Nanobody variants against the toxin RelE

The target is the addiction module toxin RelE from Collinsella: MACEVLLSDTARHQRDAIILFLTEDARATQRASAFIDELDEVIARLAAYPEFYPLARDEKLARNGYRKANVAGYIVLHRHVDNRVYITNIFHERQDYARLV

The starting nanobody, numbered sequentially along its chain, is: QVQLVESGGGLVQAGGSLRLSCAASGRTFKIRIVGWFRQAPGKEREFVAVVEFIDDDTDYAHSVKGRFTISRDNAKNTVYLQMNSLKPEDTAVYYCAVDHGYRRSRDLLYWGQGTQVTVSS

The two are predicted to dock like this:
């Protein structure tokens, strides 16, 4: 059975901010489209295979069940809990996101 | 079309080792992640190991951690599963799967045909 995938309010804001940056500030409309498409692919894959992506490298995050998927240079942090996948954050791959969670 | 070919399976005694290969071929694909899964008769397919290509992050099922190692050859589209300290419980058909799906496909992962691993007592 497919798992429900939910974005936190924080993750929705981060997604929207990334799209805005790519379209407005970087004038990279094709990169924005790729980000949207790749994020949608990850969401669909998580619904079918909720633990497919590796645990985060940070030991504290990994112990708390945080996994990461790479989307167009961004890291999609998520957790598989109670037959649902929660996407909690979306960070740039060069951020020190372990300190921000 | 993307084609995945698993190889390296066979019969091995408990405590032995095998190395499985997953070779990807076909026209234009962008592999980001490769997983190994296995299915024993009468059981559901279960996750074994995964490698993320962008940063080589790996993860393993608890039942194989410390015994199995996933790796890849950067010069080829090939992923390996080194299986050490094999147990009879590891007997299964082993499949590789890649995330190289077009959004119109109902298949979210592309699967190989599998390779049989049999571990005798």
């Amino acid at each position: 059975m497919a798992c429900e995938v939910l974005l936190s309010d924080t993750a929705r804001h981060q997604r929207d901010a990334i799209i805005l940056f790519l379209t407005e500030d970087a004038r990279a409309t094709q990169r924005a489209s790729a980000f949207i498409d790749e994020l949608d692919e990850v969401i669909a894959r998580l619904a079918a295979y909720p633990e497919f992506y590796p645990l985060a490298r940070d030991e504290k995050l990994a112990r708390n069940g945080y996994r990461k998927a790479n989307v167009a240079g961004y890291i999609v942090l998520h957790r598989h809990v109670d037959n649902r996948v929660y996407i909690t954050n979306i960070f740039h791959e060069r951020q020190d996101y372990a300190r921000l969670v | 079309q993307v084609q995945l070919v698993e190889s390296g399976g066979g019969l091995v005694q408990a405590g032995g080792s095998l190395r499985l290969s997953c070779a990807a071929s076909g026209r234009t694909f962008k592999i980001r992640i490769v997983g190994w899964f296995r299915q024993a008769p009468g059981k559901e397919r279960e996750f074994v190991a995964v490698v993320e290509f962008i940063d080589d992050d790996t993860d393993y099922a608890h039942s194989v951690k410390g015994r199995f190692t996933i790796s890849r050859d950067n010069a080829k589209n090939t992923v390996y599963l080194q299986m050490n300290s094999l147990k009879p419980e590891d007997t299964a058909v082993y499949y590789c799967a890649v995330d190289h799906g077009y959004r119109r496909s109902r298949d979210l992962l592309y699967w190989g045909q599998g390779t049989q691993v049999t571990v005798s007592s």

All structures and binding outcomes here are computed, and none has been checked by experiment.

As far as binding the target goes, D57W in CDR2 is predicted to be detrimental. Neither the starting design nor this variant has a reliable placement on the target, so contacts cannot explain the cost of trading a small acid for a bulky ring. The starting design remains the current lead.

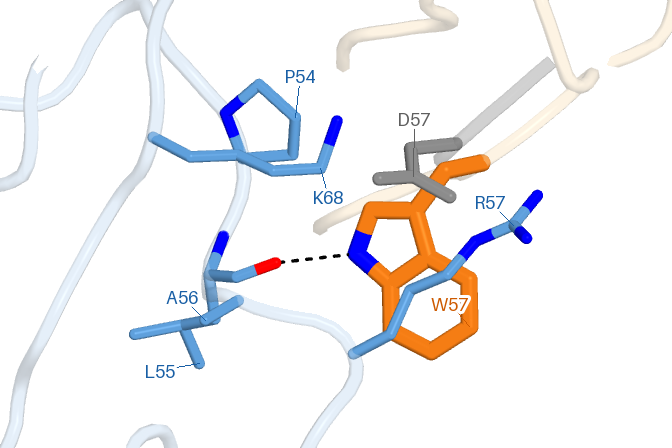
D57W near target P54, L55, R57 and K68, with the old side chain gray, the new one orange and the target's residues blue. Each close-up shows one of several predicted models, with close polar atoms joined by dashes; the description keeps to bonds found in a majority of the models.

In the D59S+L108A variant, the modelled interaction with the target is strengthened, and a credible pose emerges. S59 in CDR2 hydrogen-bonds to the backbone of target E51 and rests against target P54, while A108 in CDR3 lies against target E41 on a helix. Either replacement could be responsible, and both are carried forward.

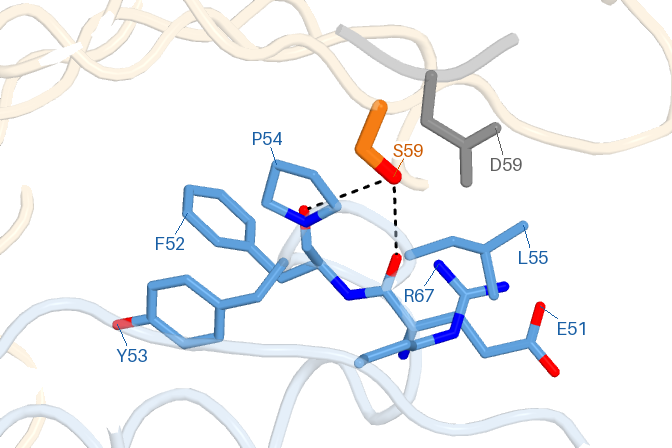
D59S with target E51, P54, L55 and R67.

Predicted affinity following I33Y in CDR1 increases greatly over the current lead. Tyrosine keeps isoleucine's contacts with target F52 and Y53 and adds a hydrogen bond to the backbone of target N70. Its ring probably suits the aromatic patch while carrying a hydroxyl to a polar partner. Binder R32 also shifts from target E38 and E41 to N70, and the backbone of binder A108 gains a hydrogen bond to target R45. This variant becomes the current lead.

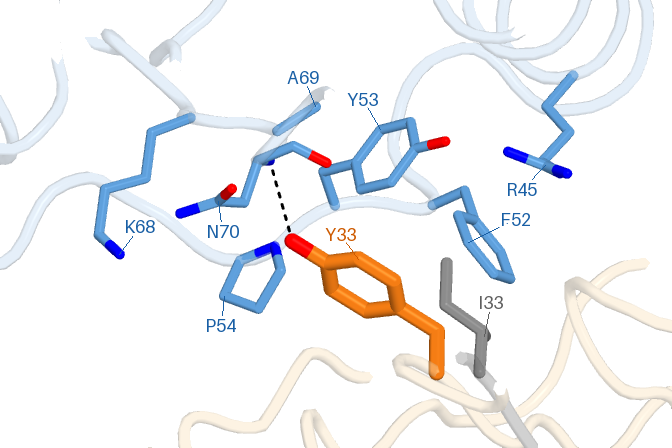
I33Y with target F52, Y53 and N70.

D55Y+D107N is predicted to be strongly detrimental to binding. In CDR2, Y55 keeps the aspartate's backbone hydrogen bond to target R57 but no longer nestles against it. In CDR3, D107 only grazes target A44, R45, A48 and Y49, and N107 has no lasting contact. Neighbouring A108 also leaves target E41. Both replacements remove a negative charge, and their effects cannot be separated here. Neither is kept.

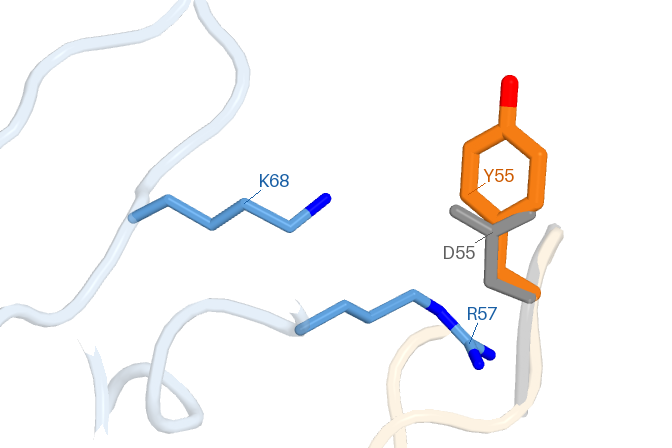
D55Y with target R57 and K68.

With D57T, the modelled interaction is weakened. Binder D57 forms salt bridges with target R57 and K68, whereas threonine retains only the contact with target P54. Binder E52 picks up K68, apparently without making up the loss. Together with the tryptophan result, this suggests that the position needs its negative charge, and D57 stays.

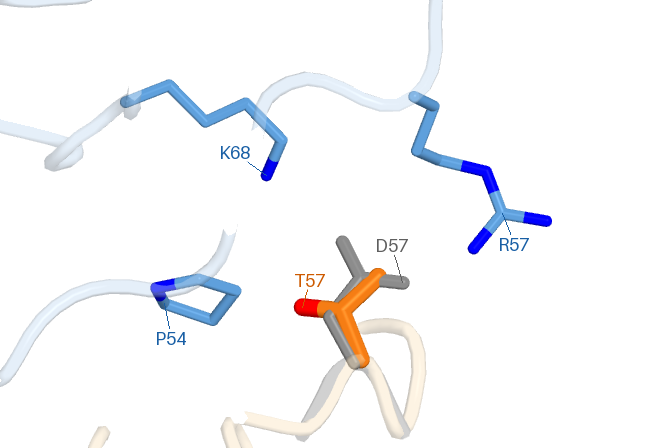
D57T with target P54, R57 and K68.

Computed affinity following L109V in CDR3 falls sharply. Leucine lies against target R45 and Y49, but the shorter valine reaches only R45, and binder A108 no longer rests on that arginine. Binder D99 gains a salt bridge with R45 while coming close to the like charge of target E41. Leucine's reach probably matters here, and it is retained.

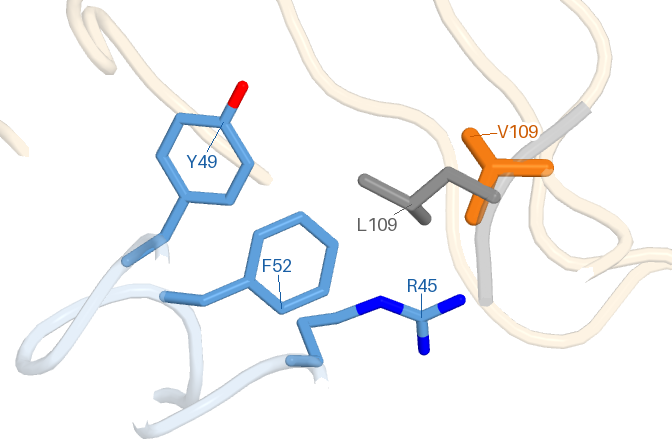
L109V with target R45, Y49 and F52.

For binding, L109F is predicted to be detrimental, though less so than valine. The ring keeps target R45 and Y49 and extends to F52, and binder R103 gains a salt bridge with target D37. However, framework W111 loses its contact with target Y49. The site seems to select for leucine's shape, since both a smaller and a larger hydrophobic residue fare worse. L109 stays.

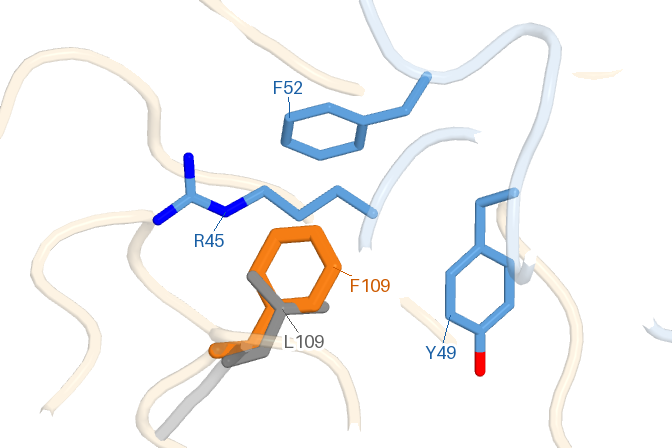
L109F with target R45, Y49 and F52.

In the D99Y variant, the predicted interaction is greatly weakened. This CDR3 aspartate only brushes target R45, while tyrosine presses against it. Elsewhere, binder R32 and Y33 lose their hydrogen bonds to target N70, and binder S59 leaves target P54. The bulky ring may shift the binder away from better contacts, and it also removes a charge complementary to R45. It is not kept.

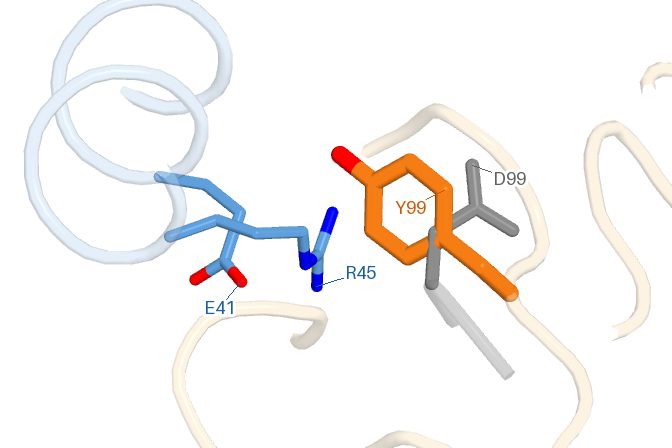
D99Y with target E41 and R45.

Predicted affinity following R104Y in CDR3 is about level with the current lead. The arginine is at the very edge of target E41, and tyrosine makes no persistent contact, so this side chain probably contributes little. The current lead is unchanged.

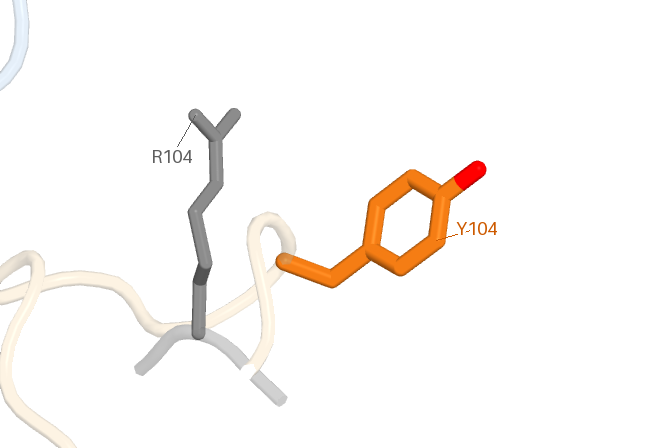
R104Y, with the old binder laid onto the new pose and no target residue close enough to draw.

D107G is computed to be detrimental to binding. The glycine backbone hydrogen-bonds to target E41 and R45, and binder D99 gains a salt bridge with R45, but binder A108 loses its snug fit against both target residues. Despite its faint contacts, D107 may help hold this stretch of CDR3 in shape. It stays.

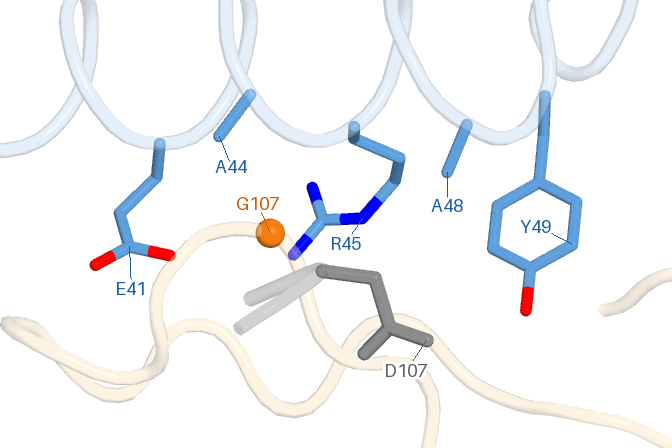
D107G with target E41, R45 and Y49.

With A108L, which restores the starting residue, the modelled interaction is weakened. The backbone hydrogen bond to target R45 survives, but leucine leans on target A44 in place of E41 and R45. Alanine's methyl group seems to let CDR3 sit closer to the helix, and A108 is retained.

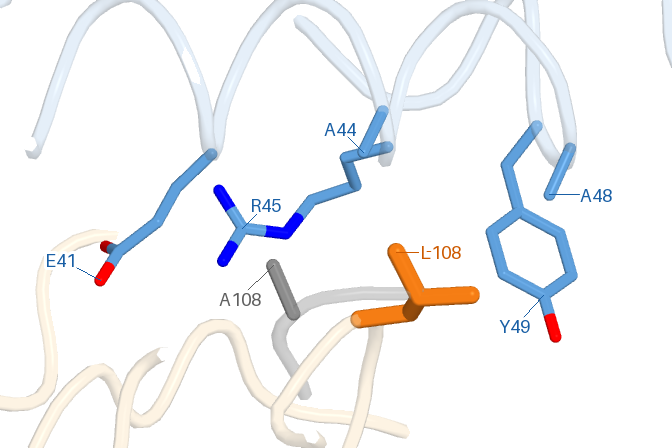
A108L with target E41, A44 and R45.

Expected affinity following D55Y+T58I, both in CDR2, is roughly maintained. Y55 keeps the backbone hydrogen bond to target R57 and adds a hydrogen bond to target E93, which also forms a salt bridge with binder R32. Position 58 just skims target P54 as either residue. This points to D107N as the likelier cause of the earlier paired loss, although T58I could be masking a cost of D55Y. Neither replacement is adopted.

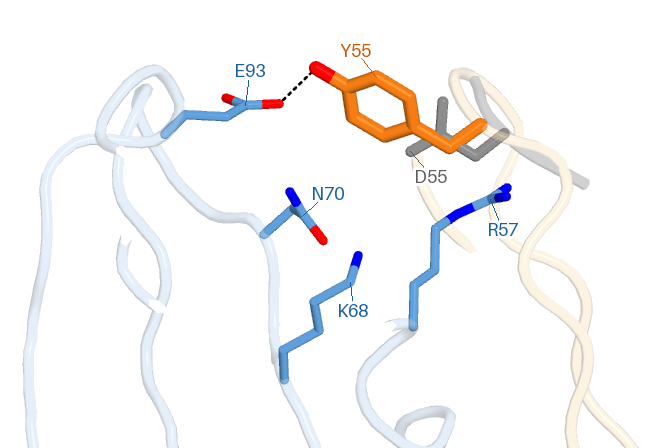
D55Y with target R57, K68 and E93.

As far as binding goes, S59F is predicted to be highly detrimental. Serine hydrogen-bonds to target R67 and the backbone of target E51. Phenylalanine lies against target P54, L55 and R67 but cannot form those bonds. Framework F47 also loses target F52, and binder A108 loses target E41. The site appears to need a compact polar group, so the ring is not kept.

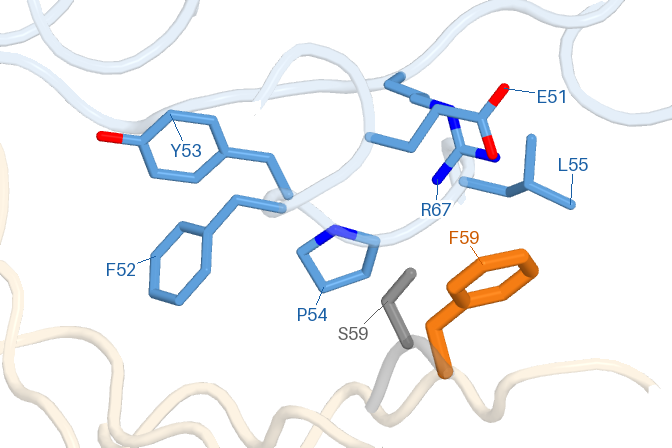
S59F with target E51, P54, L55 and R67.

In the D107K variant, the computed interaction is weakened. Lysine reaches target E41, but binder A108 loses its contacts with E41 and R45, including the backbone hydrogen bond. Every variant that replaces D107 separates A108 from target E41, which supports an indirect role for the aspartate in positioning CDR3. D107 stays.

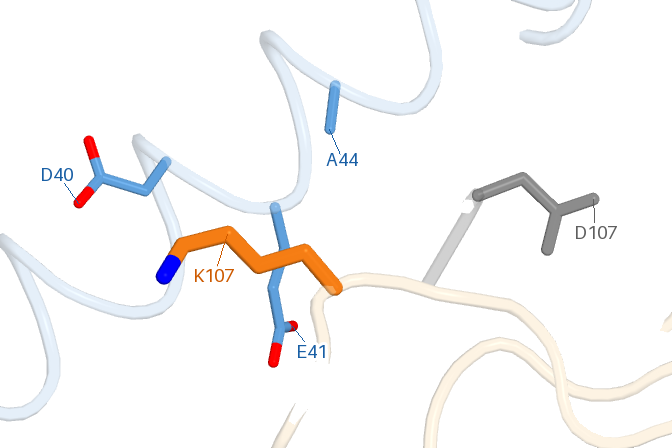
D107K near target D40, E41 and A44, with the old binder laid onto the new pose.

Predicted affinity following T58V+A108S drops steeply. Binder V58 is as marginal to target P54 as threonine is. Binder S108 keeps its contact and backbone hydrogen bond with target R45 but loses E41, as leucine does. That makes A108S the likelier cause, though it is not isolated and these small contact changes hardly explain so large a drop. Both replacements are discarded.

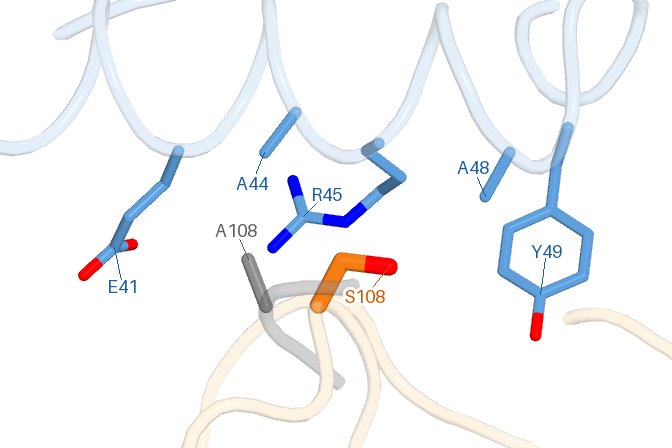
A108S with target E41, A44 and R45.

S59D, a return to the starting residue, is predicted to be beneficial. Aspartate keeps the contact with target P54, hydrogen-bonds to the backbone of target L55 instead of E51, and turns the hydrogen bond with target R67 into a salt bridge. The charge pairing probably outweighs the loss of binder R32's hydrogen bond to target N70. It also suggests that L108A drove the gain from D59S+L108A, although that variant lacked Y33. The replacement is carried forward.

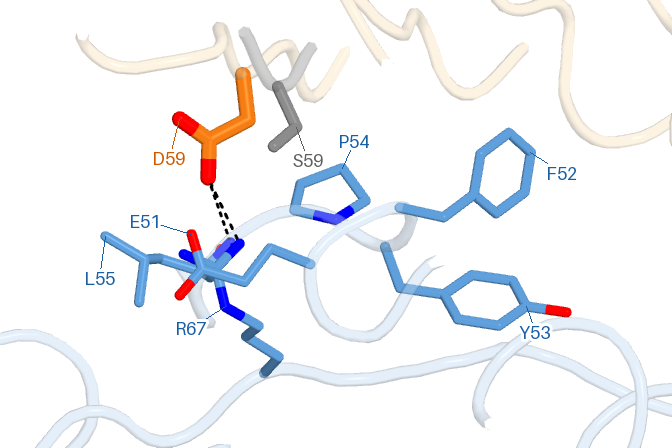
S59D with target E51, P54, L55 and R67.

This last variant is the best overall. It differs from the start only by I33Y+L108A, has a confidently modelled interface and is predicted to bind far better. Its sequence is: QVQLVESGGGLVQAGGSLRLSCAASGRTFKIRYVGWFRQAPGKEREFVAVVEFIDDDTDYAHSVKGRFTISRDNAKNTVYLQMNSLKPEDTAVYYCAVDHGYRRSRDALYWGQGTQVTVSS

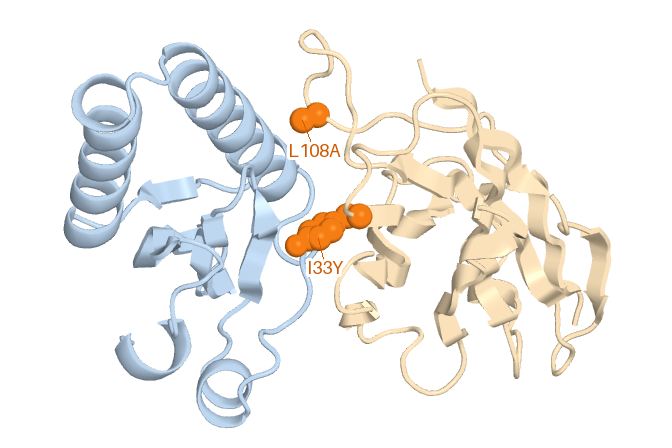
The final complex, with the target pale blue, the binder pale orange and the side chains that differ from the start as orange spheres.

The predictions favor a binder that covers the target's Y49, F52, Y53 and P54 with aromatic and hydrophobic side chains. Binder Y33 does this while bonding to the backbone of target N70, supported by V50 and framework F37, F47 and W111. For the target's basic R57, R67 and K68, the models favor small acidic residues in CDR2, most clearly D57 and D59, while D55 appears more replaceable. Along the helix bearing target E41 and R45, they favor a close-fitting CDR3, with alanine at 108, leucine at 109 and aspartates at 99 and 107.

The predictions argue against bulky rings at binder positions 57, 59 and 99, against losing the charge at 57 or replacing D107, and against changing the size of residues 108 and 109. Binder position 104 appears tolerant. A new contact at the replaced residue is often not enough, because several variants that gain one lose others nearby and are predicted to bind less well.